# Side-chain replacements in a minibinder against yeast CHA1

The target is the catabolic L-serine/threonine dehydratase (CHA1) of Saccharomyces cerevisiae.

Target sequence: SIVYNKTPLLRQFFPGKASAQFFLKYECLQPSGSFKSRGIGNLIMKSAIRIQKDGKRSPQVFASSGGNAGFAAATACQRLSLPCTVVVPTATKKRMVDKIRNTGAQVIVSGAYWKEADTFLKTNVMNKIDSQVIEPIYVHPFDNPDIWEGHSSMIDEIVQDLKSQHISVNKVKGIVCSVGGGGLYNGIIQGLERYGLADRIPIVGVETNGCHVFNTSLKIGQPVQFKKITSIATSLGTAVISNQTFEYARKYNTRSVVIEDKDVIETCLKYTHQFNMVIEPACGAALHLGYNTKILENALGSKLAADDIVIIIACGGSSNTIKDLEEALDSMRKKDTPVIEVADNFIFPEKNIVNLKSA

Starting binder sequence: MDPEVQKRIDEFRKRVEEVWKKAQELFDKGNTEEAMEILLDLYLEIMKFYEETGDSRFLDIALEVMERILKLEEEAREKAYEELLKR

Here is the predicted structure of the unmutated complex.
Amino acid sequence: SIVYNKTPLLRQFFPGKASAQFFLKYECLQPSGSFKSRGIGNLIMKSAIRIQKDGKRSPQVFASSGGNAGFAAATACQRLSLPCTVVVPTATKKRMVDKIRNTGAQVIVSGAYWKEADTFLKTNVMNKIDSQVIEPIYVHPFDNPDIWEGHSSMIDEIVQDLKSQHISVNKVKGIVCSVGGGGLYNGIIQGLERYGLADRIPIVGVETNGCHVFNTSLKIGQPVQFKKITSIATSLGTAVISNQTFEYARKYNTRSVVIEDKDVIETCLKYTHQFNMVIEPACGAALHLGYNTKILENALGSKLAADDIVIIIACGGSSNTIKDLEEALDSMRKKDTPVIEVADNFIFPEKNIVNLKSA
Amino acid sequence: MDPEVQKRIDEFRKRVEEVWKKAQELFDKGNTEEAMEILLDLYLEIMKFYEETGDSRFLDIALEVMERILKLEEEAREKAYEELLKR
């Protein structure tokens, strides 16, 4: 596609005793450096096509993320020659602001955190456009069907690459992906559904402690909202998941794993050292299961044979430097005990309070 | 080899070529959505047999259909992008 790349699916050899064959899907090679190019690019293209077919108004794109979603929107608009405005929170690193500006997008710094930036975008930016001439395309970071559809294209590529490598899809025993708001997960499910594989290939959804909304929602049996986010994995740091993500996890046998920030940062640094690729904590959370197959086997509920295949989505992202990760790790090593958030860290949506039965 | 399974594989291979030709005609006429829909419908039908039988030859045929879907999806996006730029 013009807005995203086909990315390689390559065998990854992790150090130690092999218990399965790991393949990485290299979404870090996307135009914006992450899988976000697929879904956000698809949303923008499909929205522009709908506006074009109407013939009355010009599209302009609006996003409110200072991270991978905002950068993906700006990158897609650069490629499509569409006007793009991104409102980012004040805490957004200068490096990310500069990257977004370098695409040609207008960047406005406003709001202490995402919700305030999003409110400013809607009330102070989008509200001021001439709606008789301009039709806005609002880019949500994860919760839109066109975003999920775009992300699902990675499954088409995975299936094609397995075929070209003469690998039976029956050997795939799991797909590992990080879960923030659930957009990537929803896309993977939709791709697997297209191939009739969603009931056959379990997804292992990985989060970090402190932003583990998906895990908590599954354990409790209803969607939850966290009052605050305390993990270093800012790309996973949403207080809620998509309703669709919960519905898919209930429909399919999805597994959930929560990793500590310290372990994720160590994995990021170890991977960079061993394979010369800088990854952010969200990506490192998924890769951690490649380094620690016991955790993976426990999540899957079975031992993996030497010829079993596990696919890890290397989701990408560019929110951290090596120095940032080293400093965070040093800070954590000086404290021997991590802070564990408990039951008062979240609230239940009123209309979805139910008790699920354990097996 | 199960003769009934082989018969179904032969039938699907023939249908793939027939549906592909129809899809290309629809695509050339600008009916991109219908072209994608008939290819996707065929793909899903073949995958149902793969699910029921476990025979990887159905998956192989389905993957051939999906490759054609992906090709048309790319061409459709490129045409839409080109038309967007004409404005």

All structures and binding effects described here are computed predictions rather than measurements.

## Phenylalanine in place of Leu63

This replacement in the binder's third helix is predicted to be inconsequential. Neither version docks convincingly, so the starting design remains the reference, the best design so far, on which each new one is built.

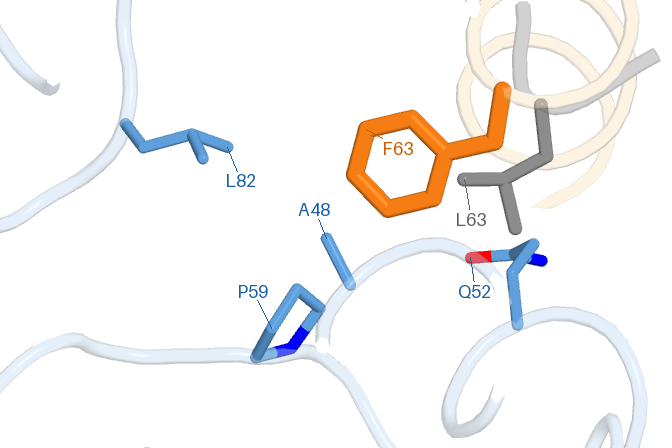
Phenylalanine (orange) in place of Leu63 (gray, old binder overlaid on the new pose), with target Ala48, Gln52, Pro59 and Leu82 (blue). Dashes in these pictures mark polar contacts in a single prediction; only those that persist from model to model count as bonds in the text.

## Leucine in place of Tyr43, threonine in place of Glu67

Set against the reference, this design is predicted to be an equally poor binder. Shortening these side chains in the second and third helices leaves the pose uncertain, and neither replacement is kept.

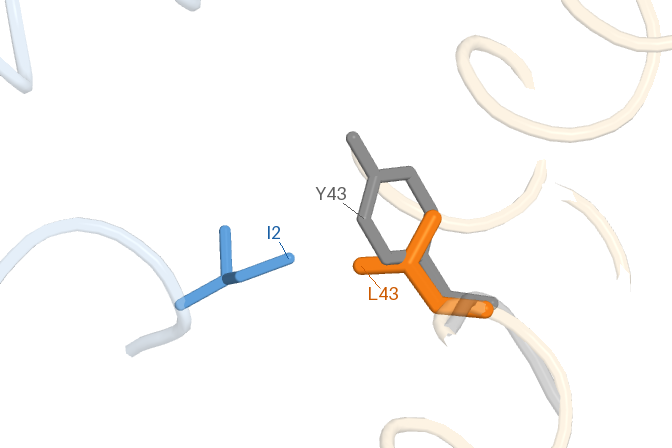
Leucine in place of Tyr43, binders overlaid, with target Ile2.

## Leucine in place of Ser56, tryptophan in place of Leu84

With this pair, the modelled binder appears to bind far more tightly, and it becomes the reference. A credible pose emerges: binder Leu56 rests against target Lys56, while binder Trp84 nestles among target Val159, Val169, Tyr195 and Leu197. The broad indole suits this hydrophobic patch, and the replacements may anchor opposite ends of the third helix, though their contributions cannot be separated.

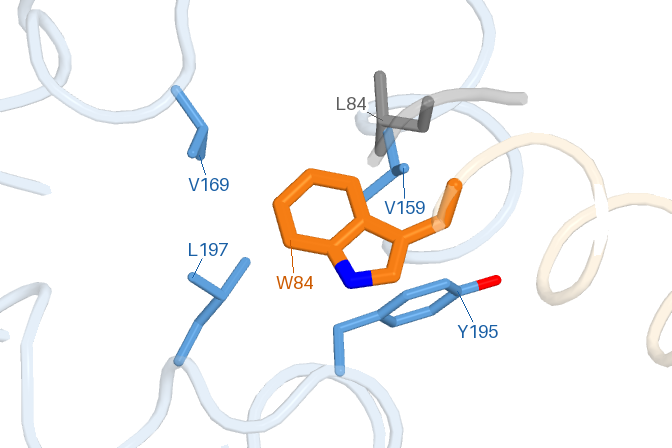
Tryptophan in place of Leu84, binders overlaid, with target Val159, Val169, Tyr195 and Leu197.

## Phenylalanine in place of Leu63, leucine in place of Met66 and Tyr81

The computed effect of these third-helix replacements is neutral. Binder Phe63 reaches beyond target Gln52 to Ala48, Pro59 and Leu82. Binder Leu66 gives up target Leu80, and binder Leu81 adds target Arg194. Despite the wider contact, the reference stands.

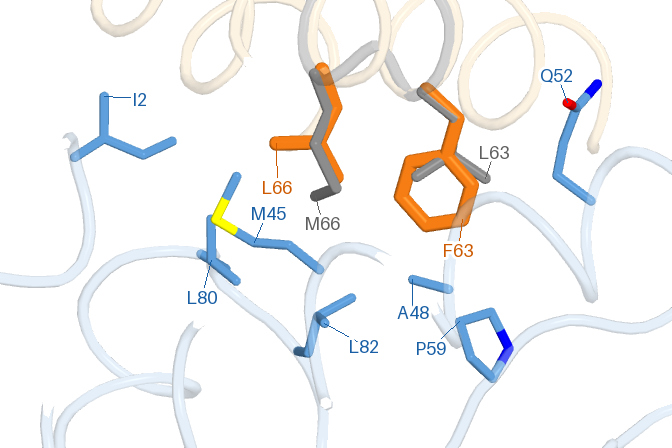
Phenylalanine in place of Leu63 and leucine in place of Met66, with target Met45, Ala48, Gln52, Pro59, Leu80 and Leu82.

## Leucine in place of Tyr81

Calculations indicate that this replacement alone is neutral toward complex formation, and it is dropped. Leucine retains the tyrosine's contact with target Tyr195 and adds Arg194, suggesting that a ring is dispensable here.

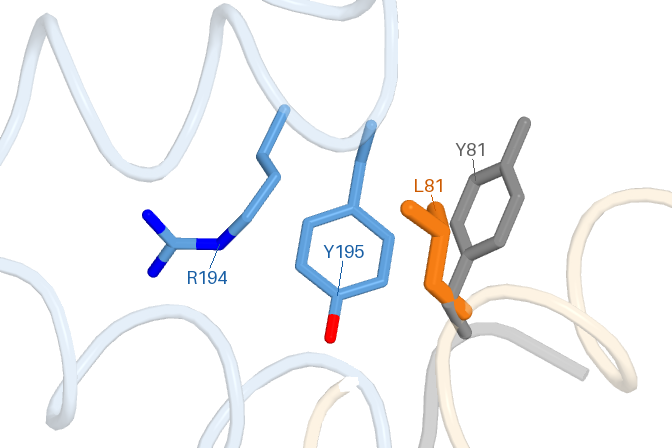
Leucine in place of Tyr81, with target Arg194 and Tyr195.

## Tyrosine in place of Met47 and Glu67

As for these tyrosines, predicted binding suffers greatly, and both are discarded. In the second helix, binder Tyr47 keeps target Ser81 and adds Leu82. Binder Tyr67 still meets target Ile49 but forfeits the glutamate's salt bridge to target Lys53, while binder Leu70 loses target Lys46 and Ile49. Lost charge pairing or added bulk could be responsible.

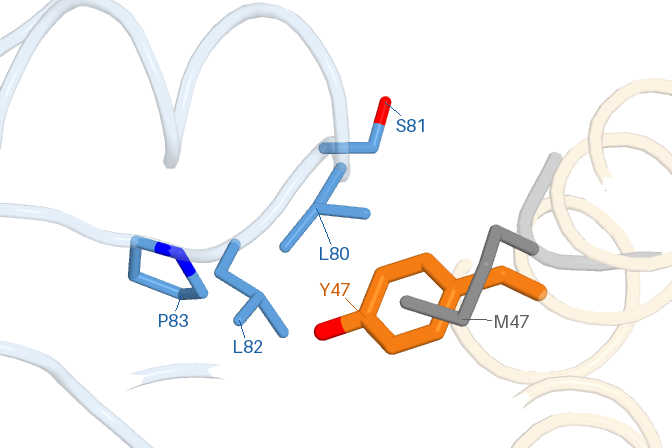
Tyrosine in place of Met47, with target Leu80, Ser81, Leu82 and Pro83.

## Phenylalanine in place of Leu40, leucine in place of Met66

This design is predicted to be slightly beneficial and becomes the reference. Binder Phe40, in the second helix, lies against target Ile2 as leucine did. Binder Leu66 keeps target Met45 and Ile49 but releases Leu80. Both sites stay hydrophobic, and the contacts do not clearly explain the small gain.

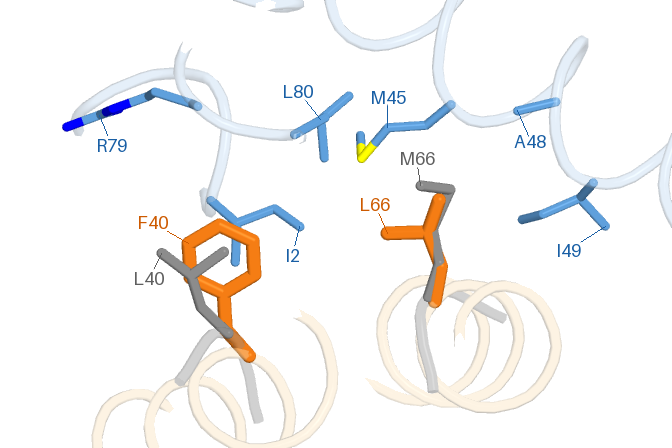
Phenylalanine in place of Leu40 and leucine in place of Met66, with target Ile2, Met45, Ile49 and Leu80.

## Serine in place of Met1, arginine in place of Asp60, phenylalanine in place of Leu63

Compared with the reference, this design is an equivalent binder in the model and is set aside. Binder position 1, in a loop, makes no lasting target contact either way. Binder Arg60 leans on target Gln52, which aspartate only grazed, and the phenylalanine again adds target Pro59 and Leu82.

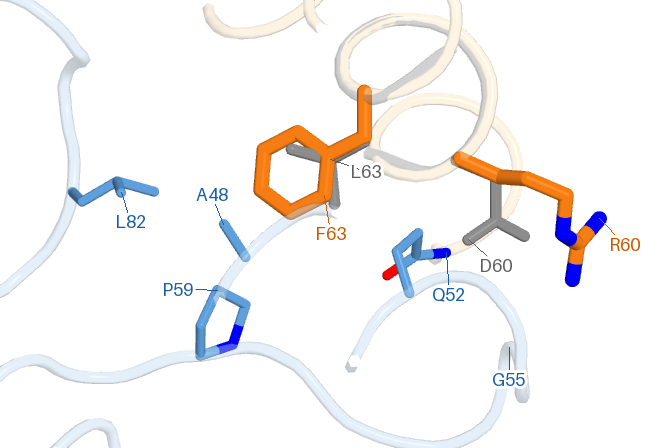
Arginine in place of Asp60 and phenylalanine in place of Leu63, with target Ala48, Gln52, Gly55, Pro59 and Leu82.

## Tryptophan in place of Tyr50, phenylalanine in place of Leu63, threonine in place of Ala80

With these replacements, the binder is expected to bind just as tightly, so none is kept. Light touches become firmer: binder Trp50 presses on target Ser58, and binder Thr80 meets target Tyr195 and hydrogen-bonds to Gln160. The phenylalanine fills its usual site. Losses elsewhere, including binder Met47's contact with target Ser81, may offset these additions.

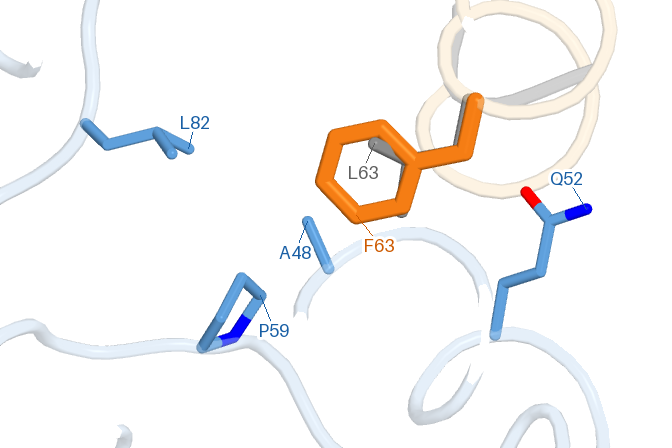
Phenylalanine in place of Leu63, with target Ala48, Gln52, Pro59 and Leu82.

## Serine in place of Met1, arginine in place of Asp60

The predicted effect of this pair is neutral, leaving the reference unchanged. Binder Ser1 stays off the interface, while Arg60 now hydrogen-bonds to the backbone of target Gly55. That bond may only repay the cost of ordering and desolvating a long, charged side chain.

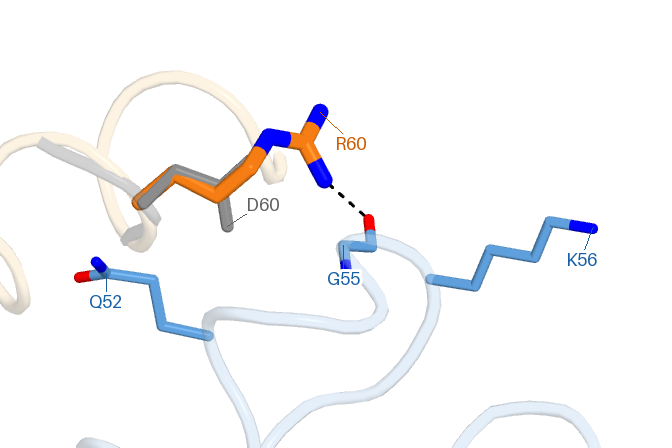
Arginine in place of Asp60, with target Gln52, Gly55 and Lys56.

## Lysine in place of Asp60, phenylalanine in place of Leu63, leucine in place of Tyr81, glutamate in place of Leu85

Calculations indicate that these third-helix replacements favor complex formation, and the design becomes the reference. Binder Phe63 adds target Pro59 and Leu82, binder Leu81 adds target Arg194, and binder Trp84 gains a hydrogen bond to the backbone of target Tyr195. Yet these contacts also appear in neutral designs. Binder Lys60 only brushes target Gln52, and position 85 still lacks a stable partner, so the contacts leave the gain unexplained.

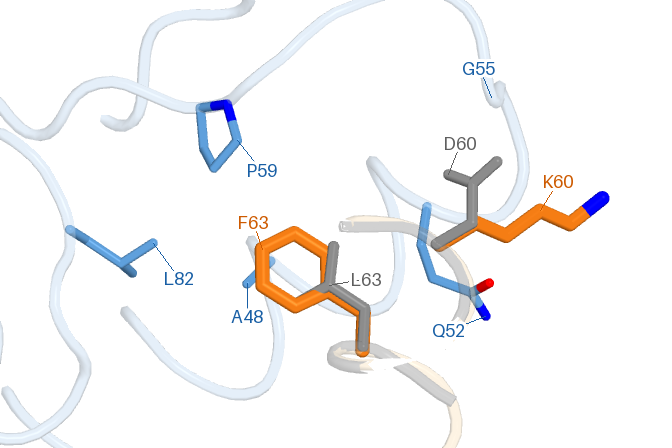
Lysine in place of Asp60 and phenylalanine in place of Leu63, with target Ala48, Gln52, Gly55, Pro59 and Leu82.

## Tyrosine in place of Leu66, lysine in place of Glu67

This pair is predicted to be strongly detrimental and is rejected. In the reference, both binder residues touch target Ile49, and the leucine also covers target Met45; now no reliable pose remains. Tyrosine may crowd that surface, or lysine may repel target Lys53.

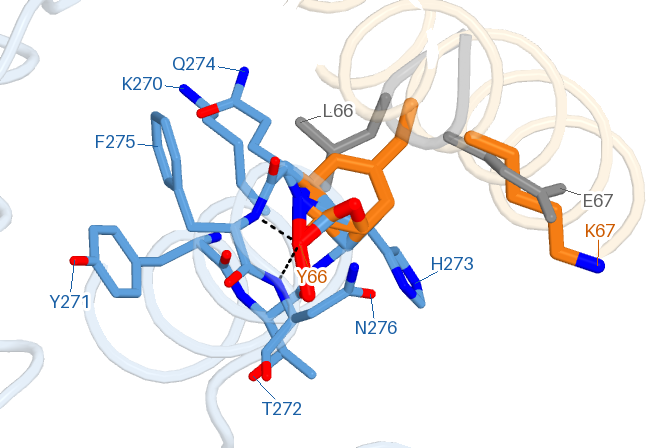
Tyrosine in place of Leu66 and lysine in place of Glu67, binders overlaid, with target Lys270 through Asn276.

## Threonine in place of Leu59, serine in place of Phe63, leucine in place of Trp84

Set against the reference, this design is a weaker predicted binder and is dropped. Binder position 59 shifts from target Ser58 to Gln52. Binder Ser63 gains target Lys53 but loses Ala48, Pro59 and Leu82. Binder Leu84 loses target Val169, Leu197 and the hydrogen bond to Tyr195, and binder Arg77's salt bridge to target Asp156 disappears. Reduced hydrophobic burial is a plausible cause, though no replacement is isolated.

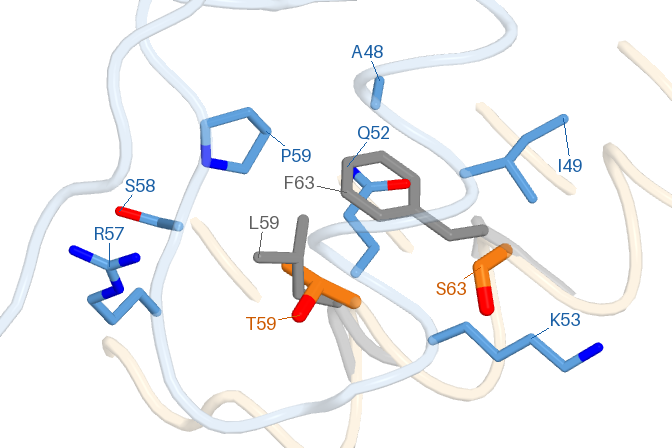
Threonine in place of Leu59 and serine in place of Phe63, with target Ala48, Gln52, Lys53, Ser58 and Pro59.

## Leucine in place of Met36, tryptophan in place of Tyr50, aspartate in place of Lys60

With these replacements, the modelled binder appears to bind less tightly, so the reference stands. Each side chain nevertheless gains contact: Leu36 skims target Ser1 and Ile2, Trp50 settles on target Ser58, and Asp60 hydrogen-bonds to target Gln52. Binder Leu70 loses target Lys46, but the contacts offer no clear explanation.

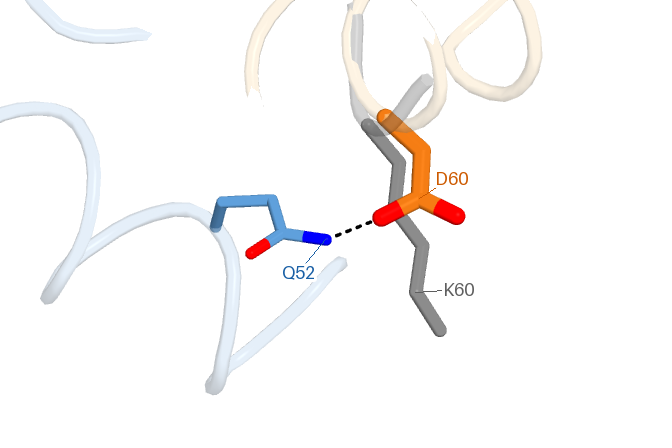
Aspartate in place of Lys60, with target Gln52.

## Leucine in place of Met36, serine in place of Leu56, aspartate in place of Lys60

The computed effect on binding is unfavorable, and these replacements are discarded. Binder Leu36 stays off the interface, Asp60 again bonds to target Gln52, and Ser56 loses the leucine's packing against target Lys56 and Ser58. That loss may matter, although both designs restoring aspartate fare worse, so position 60 could also contribute.

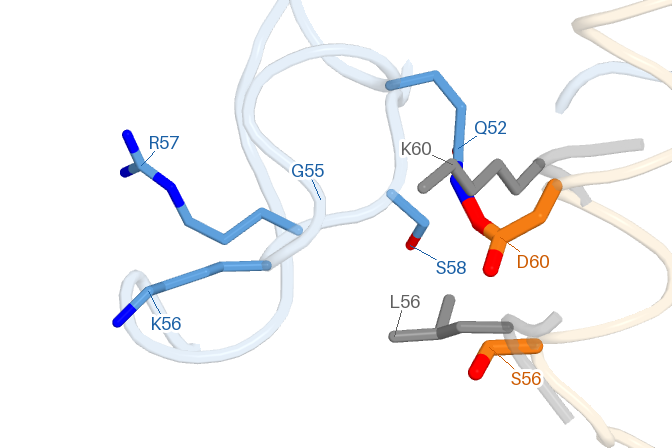
Serine in place of Leu56 and aspartate in place of Lys60, with target Gln52, Lys56 and Ser58.

## What the target wants from a binder

The best design, predicted to bind far better than the start, carries Phe40, Leu56, Lys60, Phe63, Leu66, Leu81, Trp84 and Glu85.

Final binder sequence: MDPEVQKRIDEFRKRVEEVWKKAQELFDKGNTEEAMEILFDLYLEIMKFYEETGDLRFLKIAFEVLERILKLEEEAREKALEEWEKR

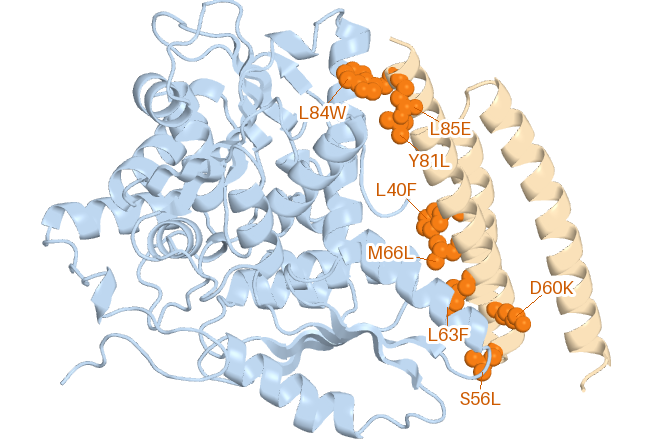
The final complex, with the target pale blue, the binder pale orange and side chains differing from the start as orange spheres.

The predictions favor a third helix with hydrophobic anchors at both ends: leucine at 56 against target Lys56 and Ser58, and tryptophan at 84 among target Val159, Val169, Tyr195 and Leu197. Between them, binder Leu66 and Leu70 cover target Met45 and Ile49. Binder Phe63 and Leu81 fit well, without evidence of an independent benefit.

The favored design also pairs binder Arg77 with target Asp156, Glu83 with target Lys163, and Glu73 with target Ser1. From the binder's second helix, Phe40, Tyr43 and Met47 meet target Ile2, Leu80 and Ser81, respectively. Lysine at binder position 60 seems worth retaining, although the neutral arginine designs argue against charge alone as the reason.

The predictions disfavor designs that shrink the anchors, or that give up binder Glu67 while adding bulk near target Ile49, though these lessons rest on combined replacements. Additional contacts alone often leave predicted binding unimproved.